Biochemist: The target is a DUF433 domain-containing protein from the Terrabacteria group: MQVEDHFNFLRPDDIRLQGSRIGIETILYEYLFRARTPEEIANYTSLTLEQVYATILYYLHNKEAVGQYITEGLEWGEKMREEQRRNPSTVHKKIRKLRAERDARRKADANPVSL

The starting design is a 94-residue minibinder: SLFDEIDDFAKGDLSLVSDEQLYRLYKRAEKSPDKEELLERLDRLRQAVYIYLEEGPYWAEDMSEEDQEKMHQLFVEYVRTGNAEPLLSFLESQ

This is the structural model for those sequences.
Amino acid sequence: MQVEDHFNFLRPDDIRLQGSRIGIETILYEYLFRARTPEEIANYTSLTLEQVYATILYYLHNKEAVGQYITEGLEWGEKMREEQRRNPSTVHKKIRKLRAERDARRKADANPVSL
Amino acid sequence: SLFDEIDDFAKGDLSLVSDEQLYRLYKRAEKSPDKEELLERLDRLRQAVYIYLEEGPYWAEDMSEEDQEKMHQLFVEYVRTGNAEPLLSFLESQ
């Protein structure tokens, strides 16, 4: 059984575990950047340990292509998060305000003599 | 459809939506004849993901599981329709 038999190659940038909607990037992000163990990843995704290790092996065999693909998504994501931090959406700003107001109420309730 | 896929991401655990998953959805939306509407919905999905990244730990500590599920359904509706008022009203009541 070849390692590639574990995957469904839908597109050059969409490689999923056979019989699953889970993409290899989901497993590899957790392994490479979140430092989760293969056992934790298998439990988290409800995949077999064999499927997780096959994904890691596939990455190691194809590091340049798969690494570039994952890196592009991470670089894009960091850019979008920085944009959101600098220019949060109206909804995000309102949610931040509601949290700040709630925290102020809780602090005031905890310290009623701090007028 | 890609609309259905976006909605399915919103219905799932928003804290588990990765940058690569969002990136791939945006790339596909750019090639679609429904680009403008898809990008608007994707922007709301991305907003929800980033809000959960920032606010999720506070909600996990401060909000019951029942209220967290109610809030989640209101985020799903926001992503689908663009109407944030039910979500914001719920959070204001907390």

Where do they meet?

Structural biologist: Binder helix 2 lies against target E72, G73, W76 and G77, beside the acidic D13, D14 and E25. Binder helix 3 follows the target from M80 through H92 and I95 to an arginine-rich stretch ending at R106. The structures and every effect on binding are computed predictions, not measurements. Each trial changes binder residues in the incumbent, the best design so far.

Biochemist: Binder Y23 rests against target E72, G73 and W76, and Y50 against target M80, R81 and Q84. Does Y23->F + Y50->N compromise recognition?

Structural biologist: No, predicted recognition is essentially unaffected, so the starting design stays. F23 keeps target E72 and W76, while N50 retains only Q84. Neither tyrosine seems essential here.

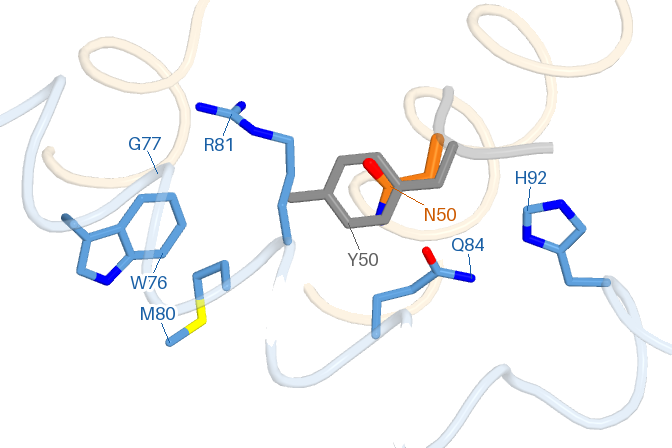
Y50->N near target M80, R81 and Q84, with the old side chain gray, the new one orange and target residues blue. In every panel, a dashed line is a polar contact in that particular model; the discussion ignores those that don't recur across predictions.

Biochemist: Take Y50 again, with A84, which grazes target V91. Sort Y50->D + A84->W: stronger binder, weaker binder or no change.

Structural biologist: No change is predicted. D50 touches target Q84 and hydrogen-bonds to H92, and W84 covers target V91 and K94. Contacts with target R99 and R102 thin out, so gains and losses may cancel.

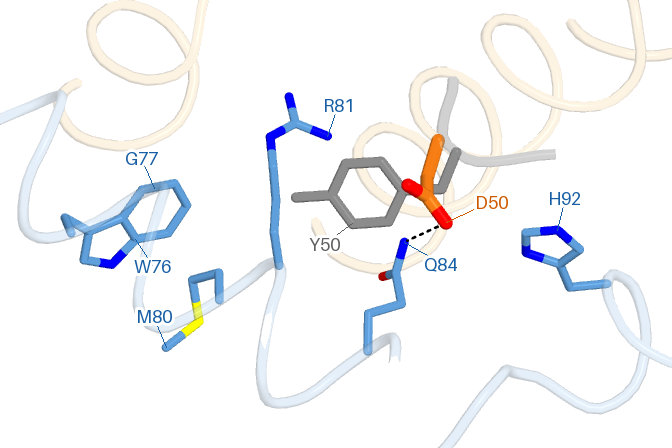
Y50->D near target M80, R81, Q84 and H92.

Biochemist: E5 and L53 hardly reach target R16 and R81, respectively; Y23 meets the target's W76 patch, and E92 its L98. What is the expected effect of E5->R + Y23->L + L53->F + E92->D?

Structural biologist: Expected to have no real effect. L23 still meets target E72 and W76, suggesting that an aliphatic side chain can serve there. F53 finds no lasting partner, while R5 and D92 approach like charges, target R16 and E101.

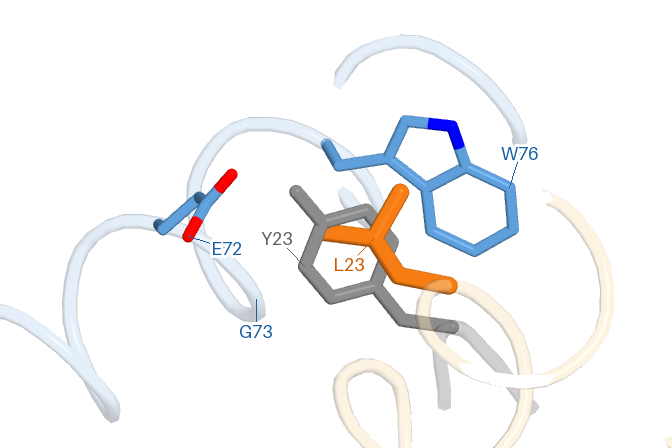
Y23->L beside target E72, G73 and W76.

Biochemist: Y50 lies on target M80, R81 and Q84, while E54 bonds with target H92, R96 and R99. Would dropping Y50->F + E54->D mean missing a better binder?

Structural biologist: No, it is predicted to bind about the same. F50 meets target Q84 and H92, and the shorter D54 keeps target H92 and R96 but loses R99. These conservative changes probably preserve enough of the original chemistry.

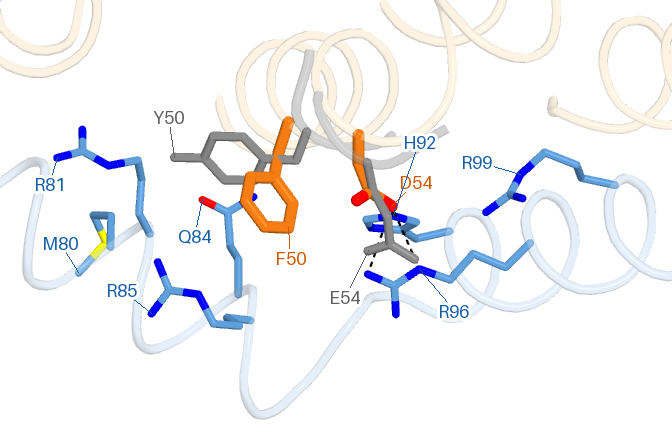
Y50->F + E54->D among target Q84, H92, R96 and R99.

Biochemist: R46 touches target M80, and D62 forms salt bridges with target R102 and R106. With R46->T + D62->V as the only differences, would binding remain the same?

Structural biologist: Yes, modelled binding stays about level, and the starting design remains the incumbent. T46 keeps target M80, and V62 leans on target R102 without the salt bridges. Such charge pairs may add little when water competes for them.

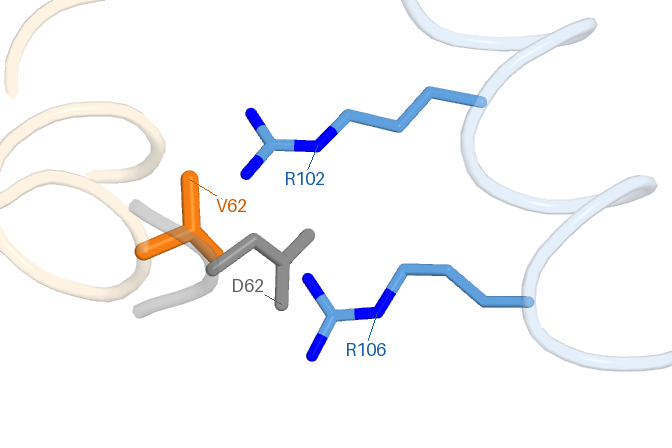
D62->V beside target R102 and R106.

Biochemist: K11 has no stable target partner, and Q21 only brushes target E25. What's the binding outcome of K11->E + Q21->K?

Structural biologist: A predicted improvement, so both enter the incumbent. K21 forms salt bridges with target D14 and E25, despite lying against the positive R16, while E11 makes no steady contact. Matching the acidic patch is a plausible reason, but neither change is isolated.

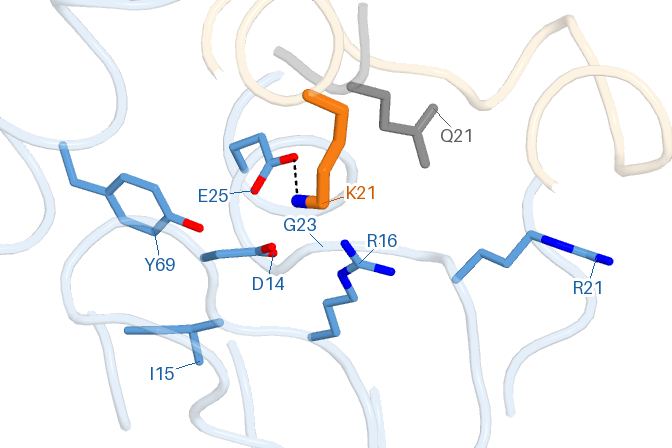
Q21->K among target D14, R16 and E25.

Biochemist: E5 skims target R11 and R16, while D19 sits on target G77 and pairs with R81. Does E5->K + D19->F compromise recognition?

Structural biologist: Yes, predicted recognition is compromised. K5 puts a positive charge near target R11 and R16. F19 contacts target G77, M80 and R81 but cannot form the salt bridge. Either lost acid could matter beside these arginines.

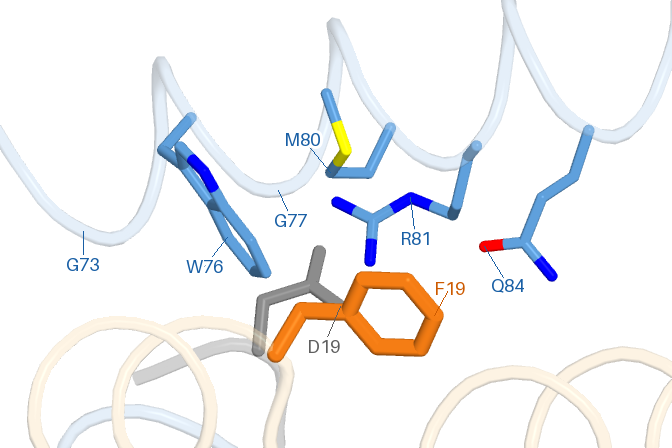
D19->F near target G77, M80 and R81.

Biochemist: L16, in a binder loop, nestles against target I22 and Y44, and Y23 against target E72 and W76. Is L16->N + Y23->F stronger, weaker or unchanged?

Structural biologist: A weaker binder, by prediction. N16 loses its hold, and binder S18 lets go of target E25, although F23 touches target Y69, E72, G73 and W76. Since F23 appears in an earlier neutral trial, I suspect the loss of the hydrophobic leucine.

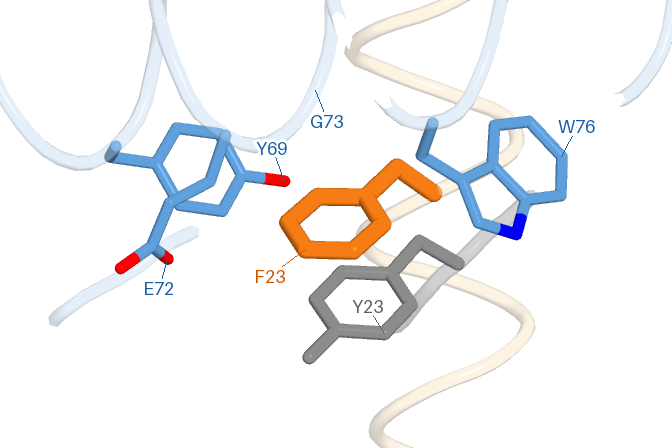
Y23->F beside target Y69, E72, G73 and W76.

Biochemist: E20 touches target E25, Y69 and G73, and K21 bridges target D14 and E25. L53 grazes target R81, and P57 has no steady partner. Briefly, what should E20->Q + K21->Q + L53->Q + P57->G do?

Structural biologist: It is expected to enhance binding and becomes the incumbent, restoring the original Q21. Q20 and Q21 hydrogen-bond to the target backbone at Y69 and R21, respectively, Q53 bonds to target R81, and G57 stays unengaged. Removing an acid beside target E25 may ease repulsion and make the lysine dispensable, though the credit cannot be divided.

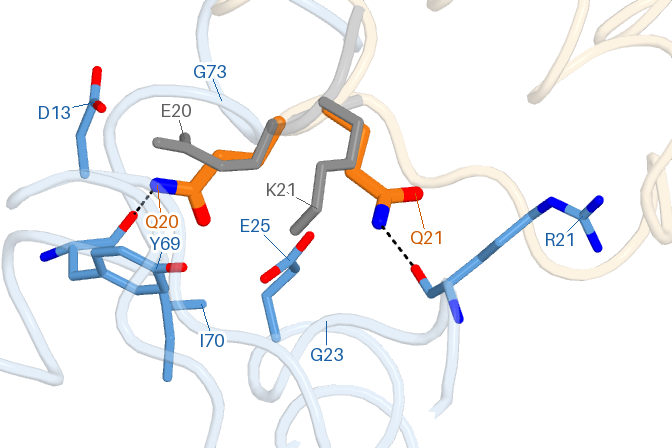
E20->Q + K21->Q near target R21, E25, Y69 and G73.

Biochemist: L22 touches target W76, K27 pairs with target D13, Q47 bonds to target Q84 and S89, and Y50 covers target M80, R81 and Q84. Would skipping L22->Y + K27->Y + Q47->D + Y50->R forfeit a better binder?

Structural biologist: No, skip it; computed binding declines. Y22 keeps target W76, but Y27 disengages and D47 holds only target S89. R50 touches target Q84 close to the positive R85. Lost polar contacts and repulsion may both contribute.

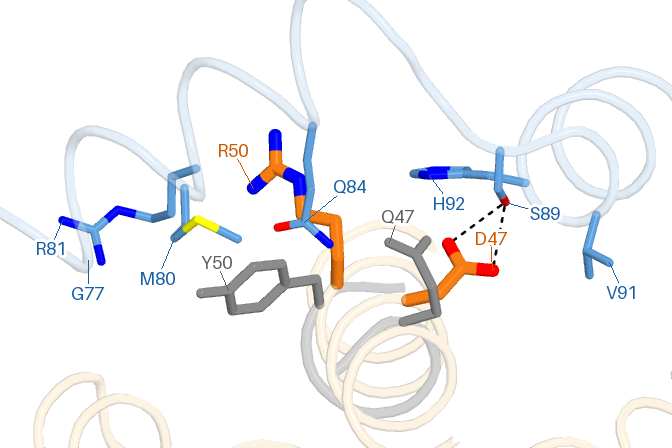
Y50->R + Q47->D near target M80, R81, Q84 and S89.

Biochemist: D19 pairs with target R81, while R24 bridges target D14 and E25 and bonds to the D13 backbone. If only D19->L + R24->Y differed from the incumbent, would binding hold steady?

Structural biologist: No, it is predicted to decrease. L19 lies against target G77 and R81, and Y24 against target D13 and Y69, bonding to the latter's backbone. Those contacts apparently fail to replace the salt bridges.

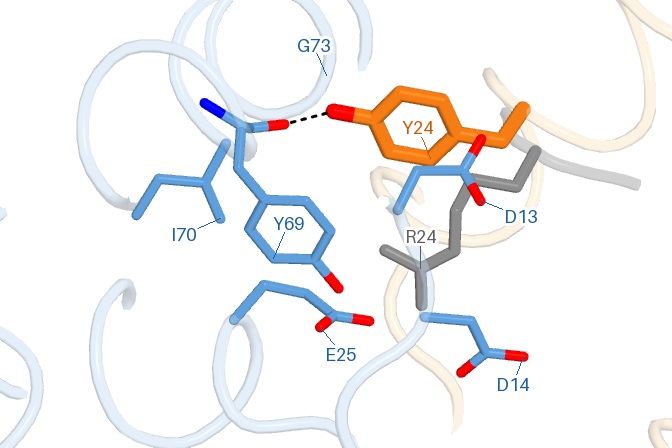
R24->Y among target D13, D14, E25 and Y69.

Biochemist: G12 scarcely reaches target R21, while L22, A84 and E92 touch target W76, V91 and L98, respectively. What's the outcome of G12->Q + L22->V + A84->K + E92->I?

Structural biologist: A reduction in predicted binding. On the target, Q12 meets R21, V22 keeps W76, K84 meets T90 and V91, and I92 shifts to K94. Binder Q47 loses its hydrogen bonds, but the contacts single out no cause.

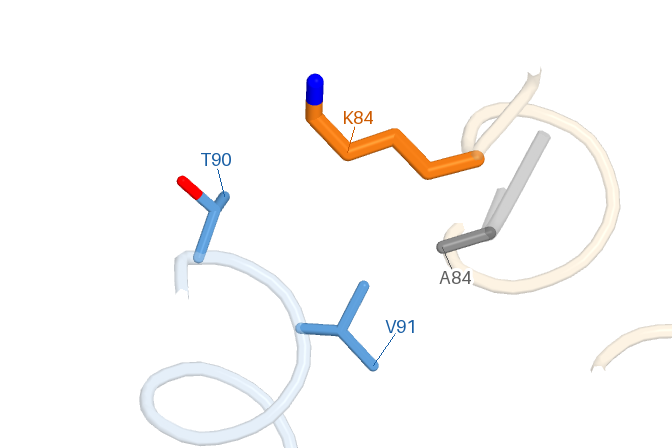
A84->K beside target T90 and V91.

Biochemist: D8 holds target R21 through a salt bridge and a backbone hydrogen bond, and R28 lies against target R11. Does D8->P + R28->L compromise recognition?

Structural biologist: Yes, modelled recognition suffers. P8 touches target R21 without either bond, and L28 hardly reaches target R11. Proline lacks the amide hydrogen a helix uses, so it may distort binder helix 1.

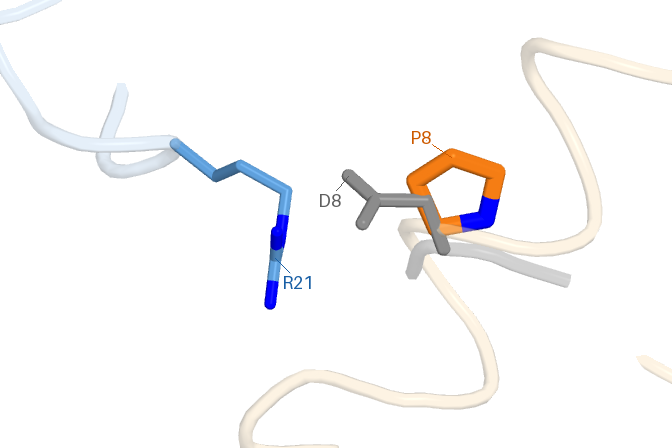
D8->P beside target R21.

Biochemist: Q21 bonds to the backbone of target R21, and I51 fits among target V91, H92 and I95. Which bin takes Q21->W + I51->W: stronger, weaker or no change?

Structural biologist: Weaker, as computed. W21 meets target R16 and bonds to E25, while W51 keeps target H92 and I95 but loses V91. Binder D8 also releases target R21. The bulky rings may push neighbouring contacts apart.

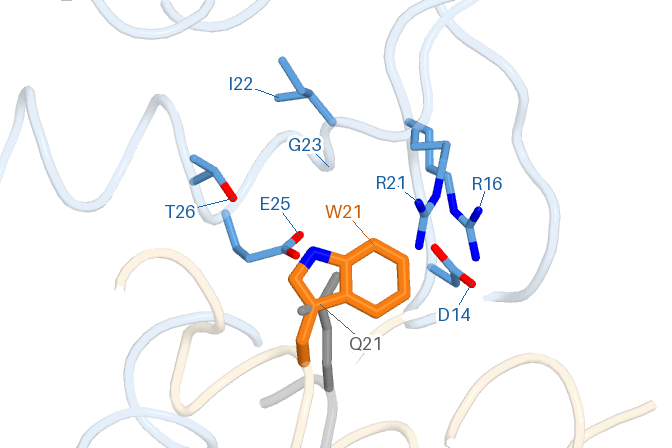
Q21->W near target R16, R21 and E25.

Biochemist: L16 sits against target I22, Y44 and T45, and E54 pairs with target R96. In short, what effect is expected from L16->T + E54->Y?

Structural biologist: Expected to diminish binding. T16 has no lasting contact, and Y54 trades the salt bridge for a hydrogen bond to target R81. Like asparagine, threonine may be too small and polar for position 16, though both changes could contribute.

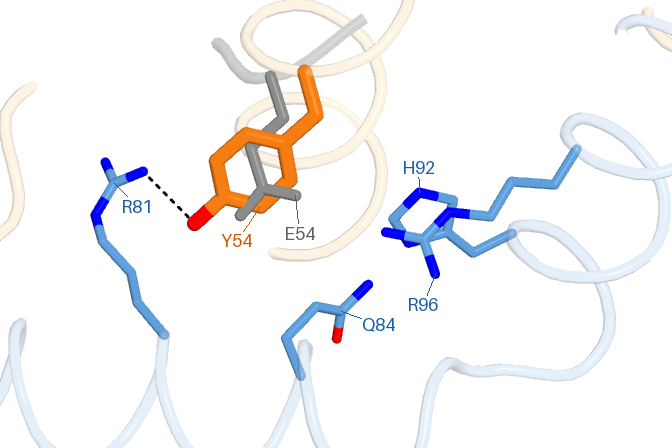
E54->Y near target R81, H92 and R96.

Biochemist: L16 occupies that same patch, and Y58 lies along target R99, R102 and D103, hydrogen-bonding to each. Would leaving out L16->Y + Y58->N mean missing a better binder?

Structural biologist: No, leave it out; predicted binding falls. Y16 touches target T45 and bonds to the Y44 backbone but loses I22. N58 has only a backbone hydrogen bond with target R102. Poorer packing at either position could explain it.

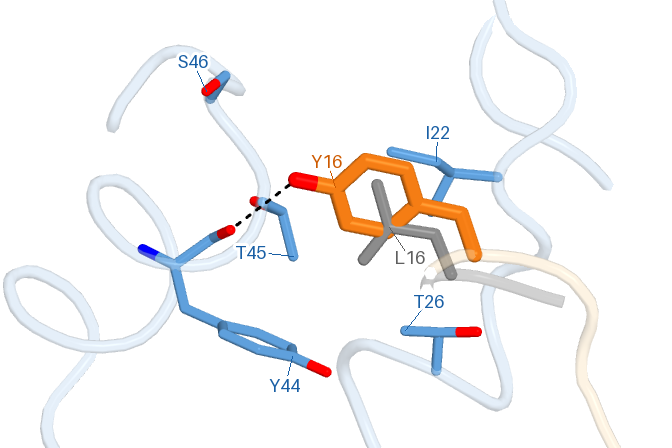
L16->Y beside target I22, Y44 and T45.

Biochemist: E5 now pairs with target R11, and I51 contacts target V91, H92 and I95. Would binding remain the same with just E5->R + I51->L?

Structural biologist: No, it is expected to decrease. R5 loses the pairing and approaches target R16, while L51 loses target V91. R5 also appears in an earlier neutral trial, so isoleucine's shape may matter, but the backgrounds differ.

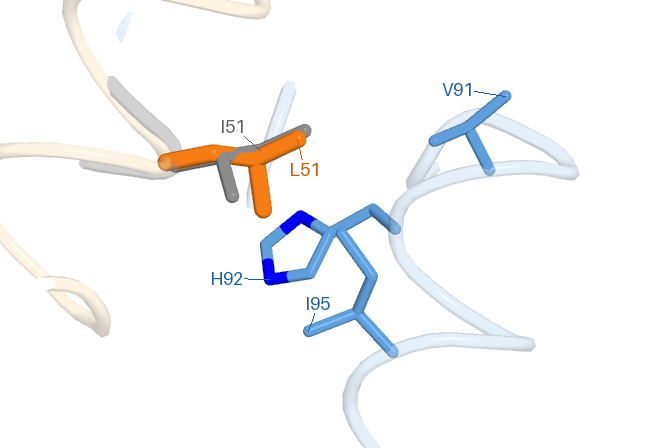
I51->L beside target V91, H92 and I95.

Biochemist: Back to D8, paired with target R21, and R28, against target R11. What's the binding outcome of D8->L + R28->E?

Structural biologist: No meaningful shift is predicted, so the incumbent stays. L8 and E28 only graze those arginines. The D8 salt bridge thus looks dispensable, consistent with proline harming the helix, although removing repulsion at position 28 could mask a cost.

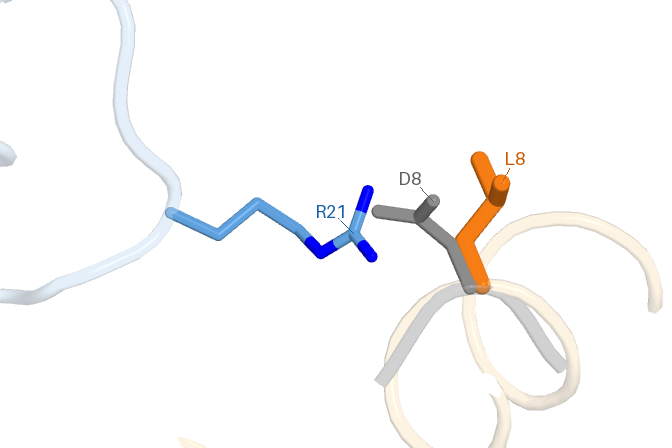
D8->L beside target R21.

Biochemist: E37 and L42, in binder helix 3, have no steady contact with the target. Does E37->A + L42->A compromise recognition?

Structural biologist: No, predicted recognition improves, and both are carried forward. Neither alanine engages the target. Elsewhere, binder F9 gains target R16 and binder K27 pairs with target E72, while binder R24 loses target D14. The contacts offer no clear explanation; alanine may favor the helix or alter the binder's internal packing.

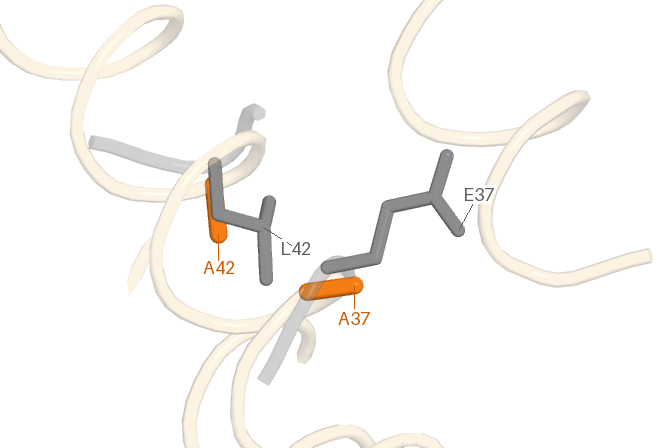
E37->A + L42->A, with no target residue near enough to draw.

Biochemist: Which design is best overall?

Structural biologist: This incumbent, predicted to be far better than the start. It carries K11->E + E20->Q + E37->A + L42->A + L53->Q + P57->G: SLFDEIDDFAEGDLSLVSDQQLYRLYKRAEKSPDKEALLERADRLRQAVYIYQEEGGYWAEDMSEEDQEKMHQLFVEYVRTGNAEPLLSFLESQ

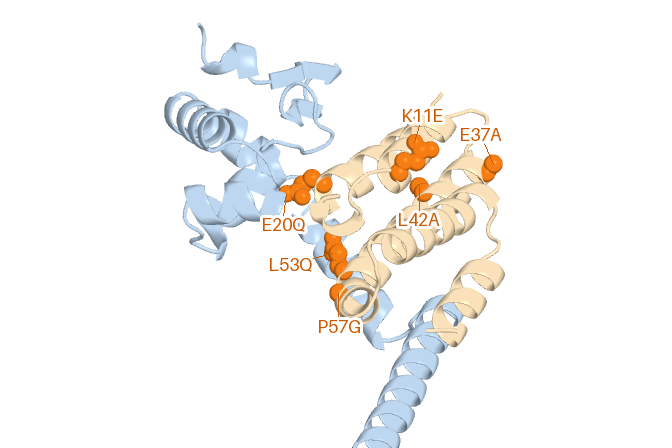
The final complex, target pale blue and binder pale orange, with side chains that differ from the start as orange spheres.

Biochemist: What does this target want from a binder?

Structural biologist: The changes come in groups, so preferences at single positions are inferences. The predictions favor leucine at binder position 16, against target I22, Y44 and T45, and complementary charges on helix 2: D19 for target R81 and R24 for the acidic patch around target E25. They also favor neutral hydrogen-bonding side chains, with Q20 beside target E25 and Q53 reaching target R81.

The best design surrounds target W76 with the hydrophobic binder residues L22, Y23 and Y26. It sets I51 against target H92, Y58 along target R99, R102 and D103, and the acids E54 and E55 opposite target R96 and R99. Binder positions 23, 50 and 62 tolerate some variety, and alanines at 37 and 42, away from the interface, are favored together.

The predictions disfavor combinations that replace L16, strip the charge from D19 or R24, reshape I51, shorten Y58 or put proline at position 8. New positive charges beside the target's arginines also call for caution.